# A nanobody on the surface of acetaldehyde dehydrogenase

The starting design is a 118-residue nanobody that lays all three CDR loops against an acetaldehyde dehydrogenase from Pseudomonadota. All structures and binding changes here come from a computational model, not from measurement.

Target: MPDRVVFTPSALALTRRLRETFGPLIFHLSGGCCEGSAPMCFRQSDFRVGAQDVRLGMIEGCPFYVGPAQFNYWACCQLTVDVTTDGGDSFSLEAAEGVRFIVRSRLFTDEEVAELEAAGPPPAGPIGPRPTAV

Starting design: QVQLVETGGGLVQAGGSLRLSCATSGFTFRLLPVGWYRQAPGKERELVASIGPYGSTDYADSVKGRFTISRDNAKNTISLEMNSLKPDDTAVYYCNILAPPLPELDNWGQGTQVTVSS

Numbering runs sequentially along each chain, without an antibody numbering scheme. The site centers on two helical stretches of the target, F71 to A75 and D110 to E117. In CDR1, R30 forms a salt bridge with the target's E117, while L31 lies between the helices. CDR2 reaches the target's R4 and the loop at G120. CDR3 rests on the target's Y73, C76, C77 and L107.

## Around the target's N72 and Y73

The first step is P33->F in CDR1, where the proline packs against the target's N72. The substitution is predicted to make the binder much stickier, and it enters the working design. F33 keeps N72 and also reaches the target's Y73, while the binder's framework residue N73 gains a hydrogen bond to the target's E117. The larger hydrophobic side chain probably covers surface that proline leaves open.

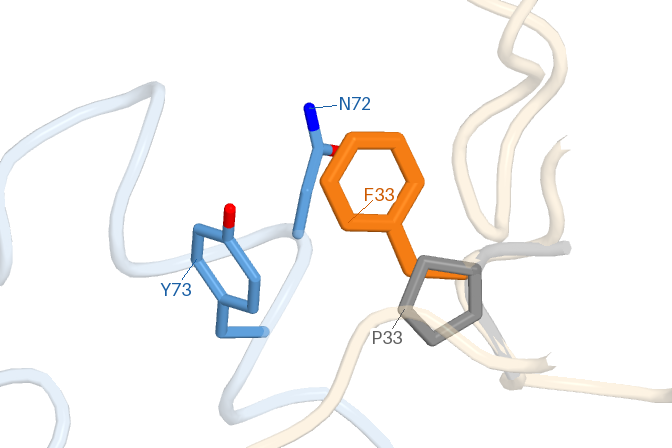
P33->F beside the target's N72 and Y73, with the old side chain gray, the new one orange and target residues blue. In every panel, a dashed line is a polar contact in that particular model; the text counts only contacts that most of the models share.

L98->F replaces a CDR3 leucine that only grazes the target's Y73. Relative to the working design, predicted complex formation is essentially unaffected, so leucine stays. F98 does pack on Y73, and the binder's Y54 gains a hydrogen bond to the backbone of the target's L116, but added contacts need not bring added benefit.

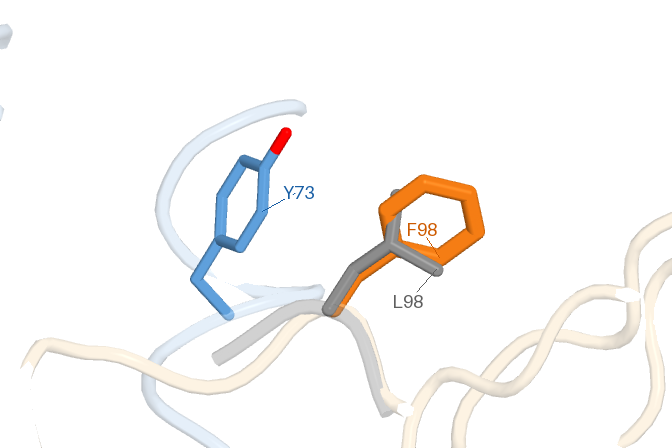
L98->F beside the target's Y73.

## CDR2 and the target surface from R4 to P121

Y54->T replaces a tyrosine that hydrogen-bonds to the target's R4 and packs on F71, G120 and P121. This variant is expected to bind far less tightly, and the model cannot place it reliably. Threonine keeps a hydroxyl but presumably lacks the reach and flat surface to span these partners.

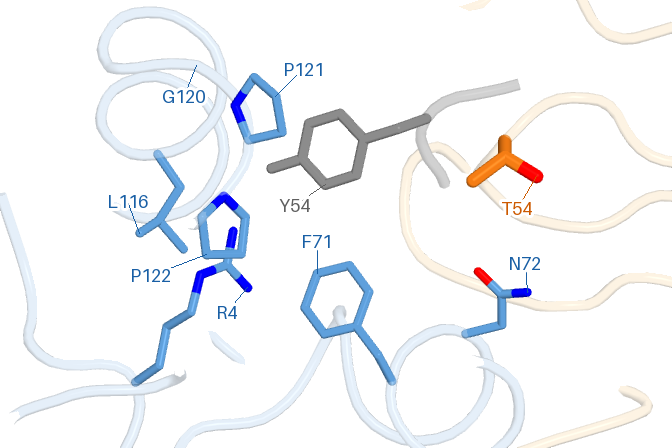
Y54->T with the target's R4, F71, L116, G120 and P121.

G52->D adds a charged side chain where the binder's glycine just brushes the target's N72. The modelled binder becomes much less sticky, with no dependable binding geometry. Space may be tight here, and burying a carboxylate would add a further cost.

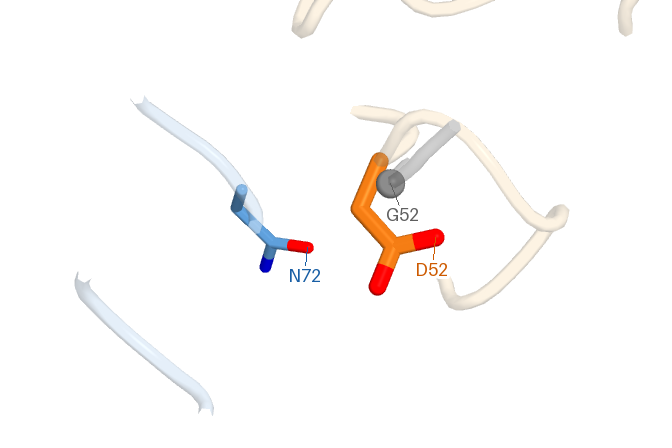
G52->D beside the target's N72.

P53->M alters the neighboring proline, which sits on the target's N72 and A75. In the prediction, it disfavors complex formation. Methionine keeps A75 but trades N72 for L116 and E117. Despite some gains elsewhere, the binder's R30 loses its packing on E117, and L31 loses the target's C76 and V113, suggesting that the long side chain displaces CDR1.

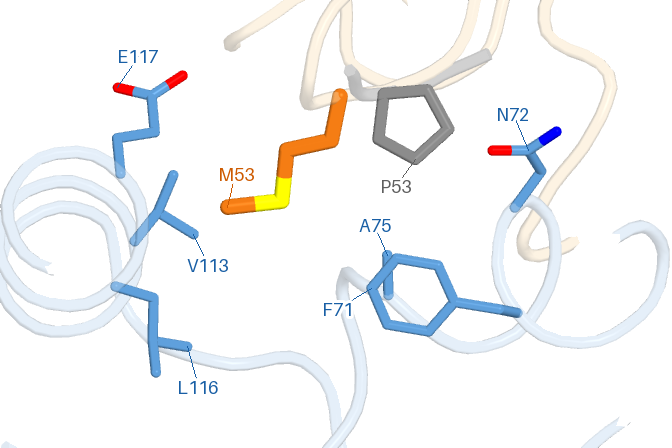
P53->M among the target's N72, A75, L116 and E117.

## CDR3 at the target's L107

L102->W enlarges a binder residue that rests on the target's L107. The variant is predicted to bind about as tightly as the working design and is set aside. Tryptophan holds L107 and adds C77, so this position seems to tolerate bulk without rewarding it.

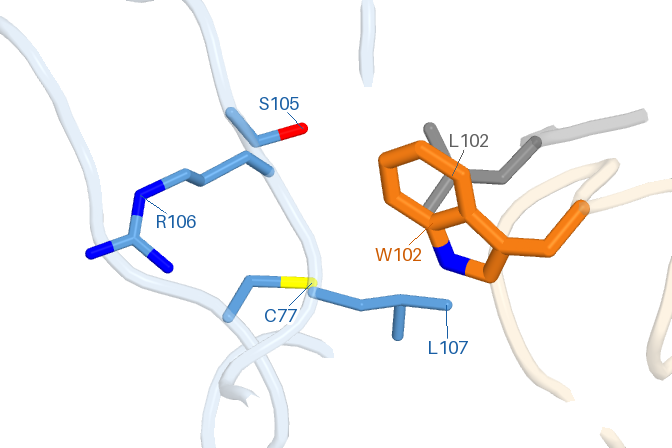
L102->W near the target's C77 and L107.

## Against the helix from F71 to A75

P53->L returns to the binder's proline on the target's N72 and A75. It renders the modelled binder far less sticky, and no trustworthy arrangement of the complex emerges. Leucine may crowd the helix, and it also gives up proline's restraint on the loop.

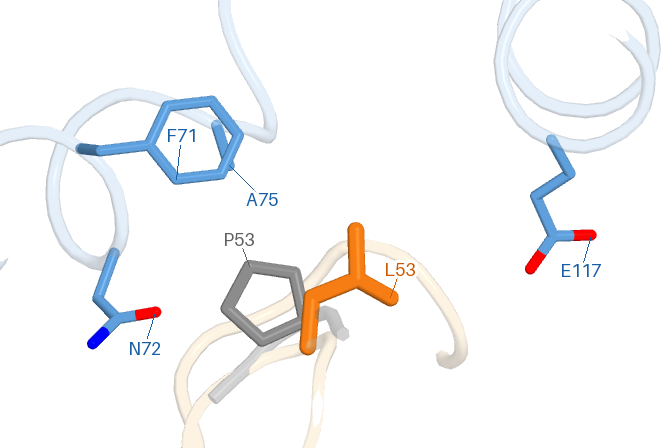
P53->L with the target's F71, N72, A75 and E117.

P53->Y puts an aromatic ring at the same contact with the target's N72 and A75. Complex formation is strongly disfavored in the model, again without a reliable placement. Like methionine and leucine, tyrosine is probably too large for the space.

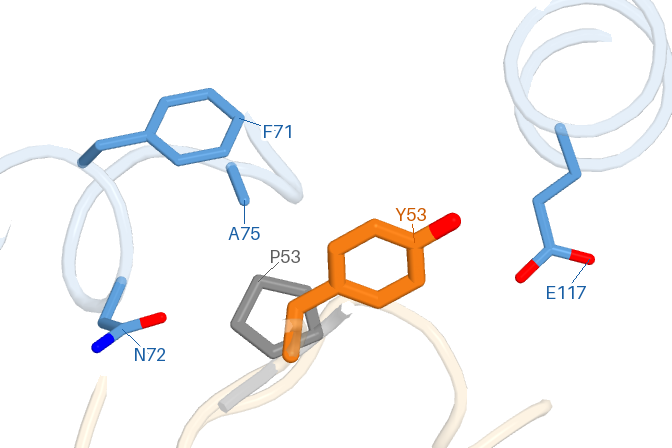
P53->Y with the target's F71, N72, A75 and E117.

F33->L exchanges the binder's ring on the target's N72 and Y73 for an aliphatic group. Predicted binding is about as tight as before, and phenylalanine is retained. Leucine touches only N72, which also gains a hydrogen bond from the binder's S56. An aromatic ring thus appears dispensable if the replacement is a sizable hydrophobe.

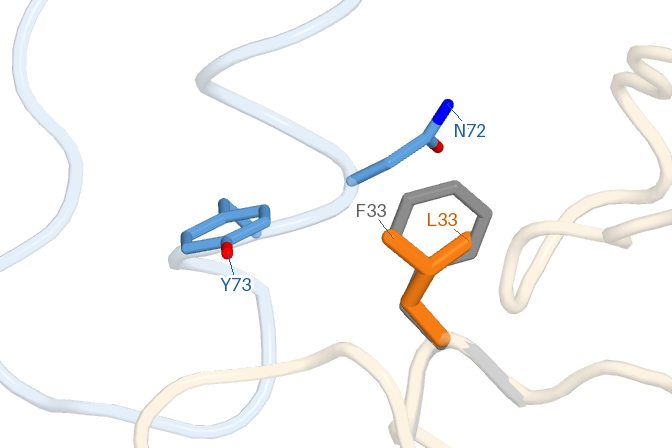
F33->L beside the target's N72 and Y73.

P53->I introduces a beta-branched residue at the binder's contact with the target's N72 and A75. The binder is computed to be less sticky. Isoleucine packs on F71 and A75, and its backbone hydrogen-bonds to N72. However, the binder's Y54 loses the target's R4 and G120, and the framework hydrogen bond to E117 disappears. The new residue apparently fits at its neighbors' expense.

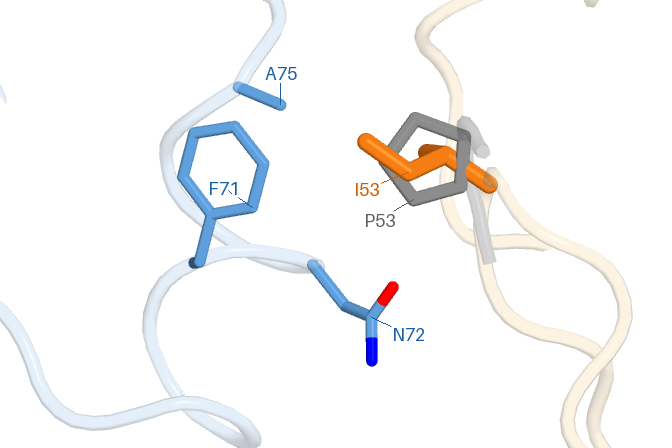
P53->I against the target's F71, N72 and A75.

## The flanks of the site

P101->I changes a CDR3 proline that has no consistent target contact in the working design. It seems to leave predicted complex formation unaffected and is not adopted. Isoleucine reaches the target's C33, C34, W74 and C77. The contacts alone do not explain why this brings no gain.

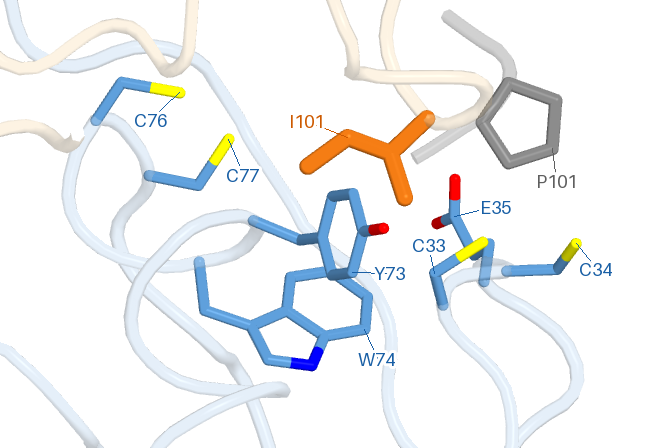
P101->I near the target's C33, C34, W74 and C77.

Y54->E substitutes an acid for the binder's tyrosine on the target's R4, F71, G120 and P121. The variant is predicted to bind much less tightly, and its position on the target is uncertain. Glutamate could in principle pair with R4, but it probably cannot replace the ring's packing.

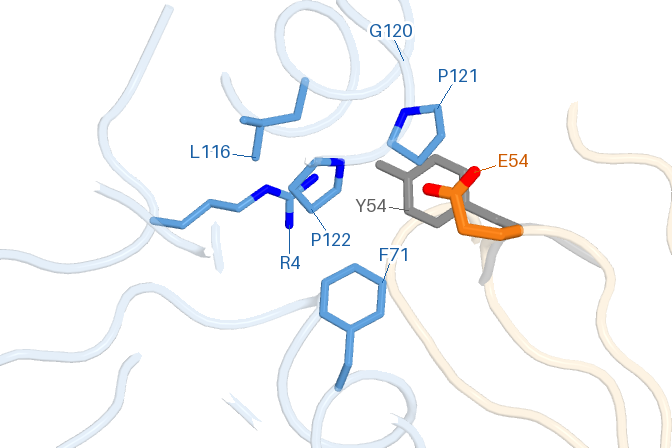
Y54->E, laid onto the earlier design's pose, with the target's R4, F71, G120 and P121.

## CDR1 and CDR3 around the target's C76

L32->R replaces a CDR1 leucine that packs on the target's C76. It makes the modelled binder stickier and joins F33 in the working design. Arginine still packs on C76 and forms no salt bridge. Elsewhere, the binder's T28 gains a hydrogen bond to the target's D110 and packing on V113, and Y54 bonds to the L116 backbone, while L102 leaves L107. The benefit may therefore come from a reseating of the loops.

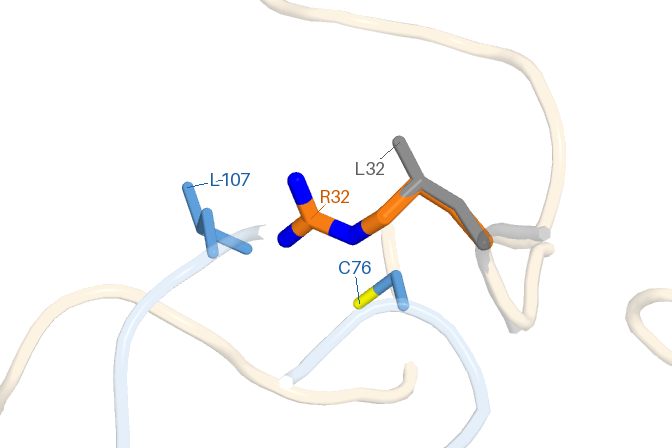
L32->R with the target's C76 and L107.

P100->G removes a CDR3 ring that lies on the target's Y73 and C76. The prediction favors complex formation, and this substitution is also carried forward. Glycine only skims the target's C33 and Y73, but the binder's P101 now packs on W74, L102 packs on C77, and S56 hydrogen-bonds to N72. The binder's A99 loses Y73, and Y54 loses its bond to L116. A small, flexible residue plausibly lets the rest of CDR3 settle better.

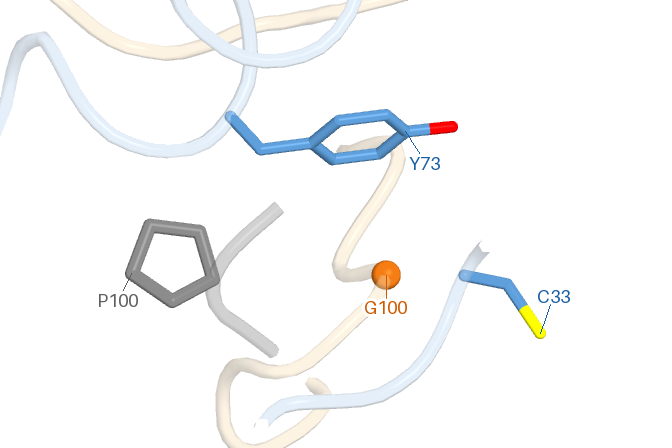
P100->G near the target's C33 and Y73, with the old binder laid onto the new pose.

## The three loops over the target's N72 and Y73

F33->A trims the binder's side chain on the target's N72 and Y73 to a methyl group. The variant is expected to bind far less tightly than the working design. Alanine touches only N72, and the hydrogen bond from the binder's S56 is lost. Since leucine also misses Y73 yet is tolerated, hydrophobic volume probably matters more than that particular contact.

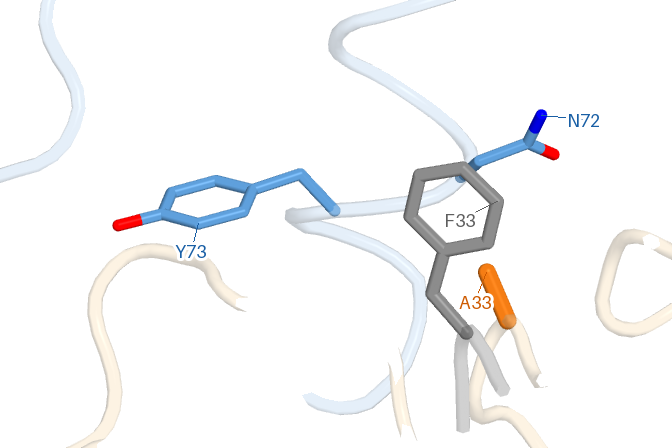
F33->A beside the target's N72 and Y73.

G52->F places a ring where the binder's glycine barely meets the target's N72. It leaves the binder less sticky in the model. Phenylalanine packs on N72, and the binder's Y54 gains hydrogen bonds to the backbone of the target's L116 and G120. However, the binder's T28 loses D110 and V113, and L31 loses A75. As with aspartate, crowding is a likely cause, here pulling CDR1 away.

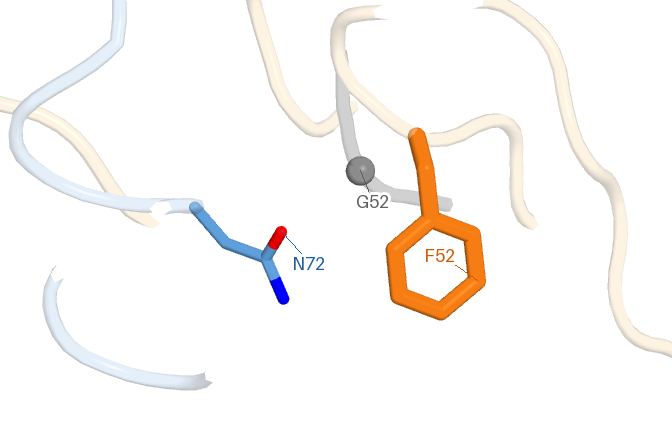
G52->F against the target's N72.

G100->N restores a side chain where the binder's glycine lightly touches the target's C33 and Y73. Relative to the working design, it is predicted to disfavor complex formation. Asparagine packs on Y73, while the binder's P101 loses that contact. Like proline, it may keep the loop from seating as glycine allows.

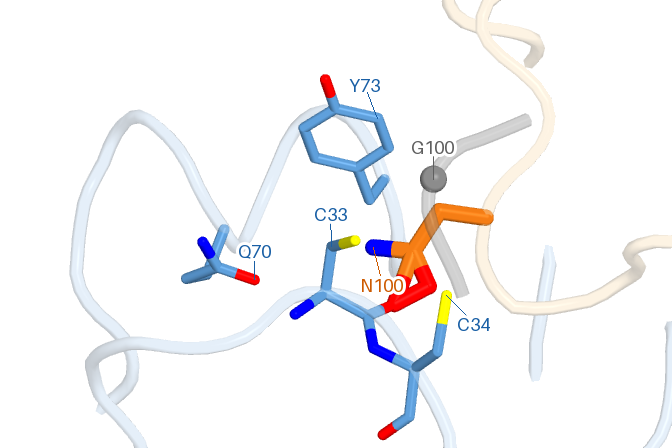
G100->N near the target's C33, C34, Q70 and Y73.

Y54->N offers a short amide in place of the binder's tyrosine on the target's R4, F71, G120 and P121. Predicted binding is far weaker, and the model finds no convincing way to seat the variant. As with threonine and glutamate, polarity alone seems unable to stand in for the ring.

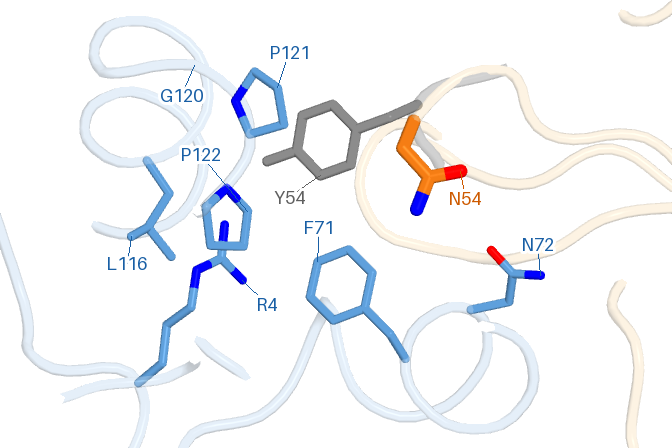
Y54->N, laid onto the earlier design's pose, with the target's R4, F71, G120 and P121.

## What the site asks of a binder

The best design carries L32->R/P33->F/P100->G. It is predicted to bind far better than the starting design, and its interface is modelled with confidence.

Final design: QVQLVETGGGLVQAGGSLRLSCATSGFTFRLRFVGWYRQAPGKERELVASIGPYGSTDYADSVKGRFTISRDNAKNTISLEMNSLKPDDTAVYYCNILAGPLPELDNWGQGTQVTVSS

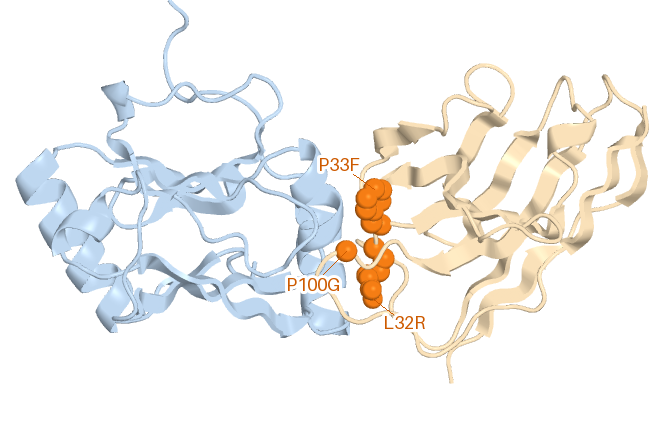
The final complex, with the target pale blue, the binder pale orange and side chains that differ from the start as orange spheres.

The predictions favor tyrosine at binder position 54, bonding to the target's R4 and packing on F71, G120 and P121. They favor a substantial hydrophobe, phenylalanine or leucine, at position 33 over the target's N72. Glycine at 52 and proline at 53 suit the close approach to that helix, arginine outperforms leucine at 32, and glycine is preferred at 100. The binder's T28, R30 and L31 hold the helix from D110 to E117 through a hydrogen bond, a salt bridge and hydrophobic packing, although no substitution tests them directly.

The predictions argue against nonaromatic polar residues at 54, alanine or proline at 33, larger side chains at 52 and 53, and proline or asparagine at 100. Extra hydrophobic bulk at 98, 101 or 102 adds contacts without a predicted gain.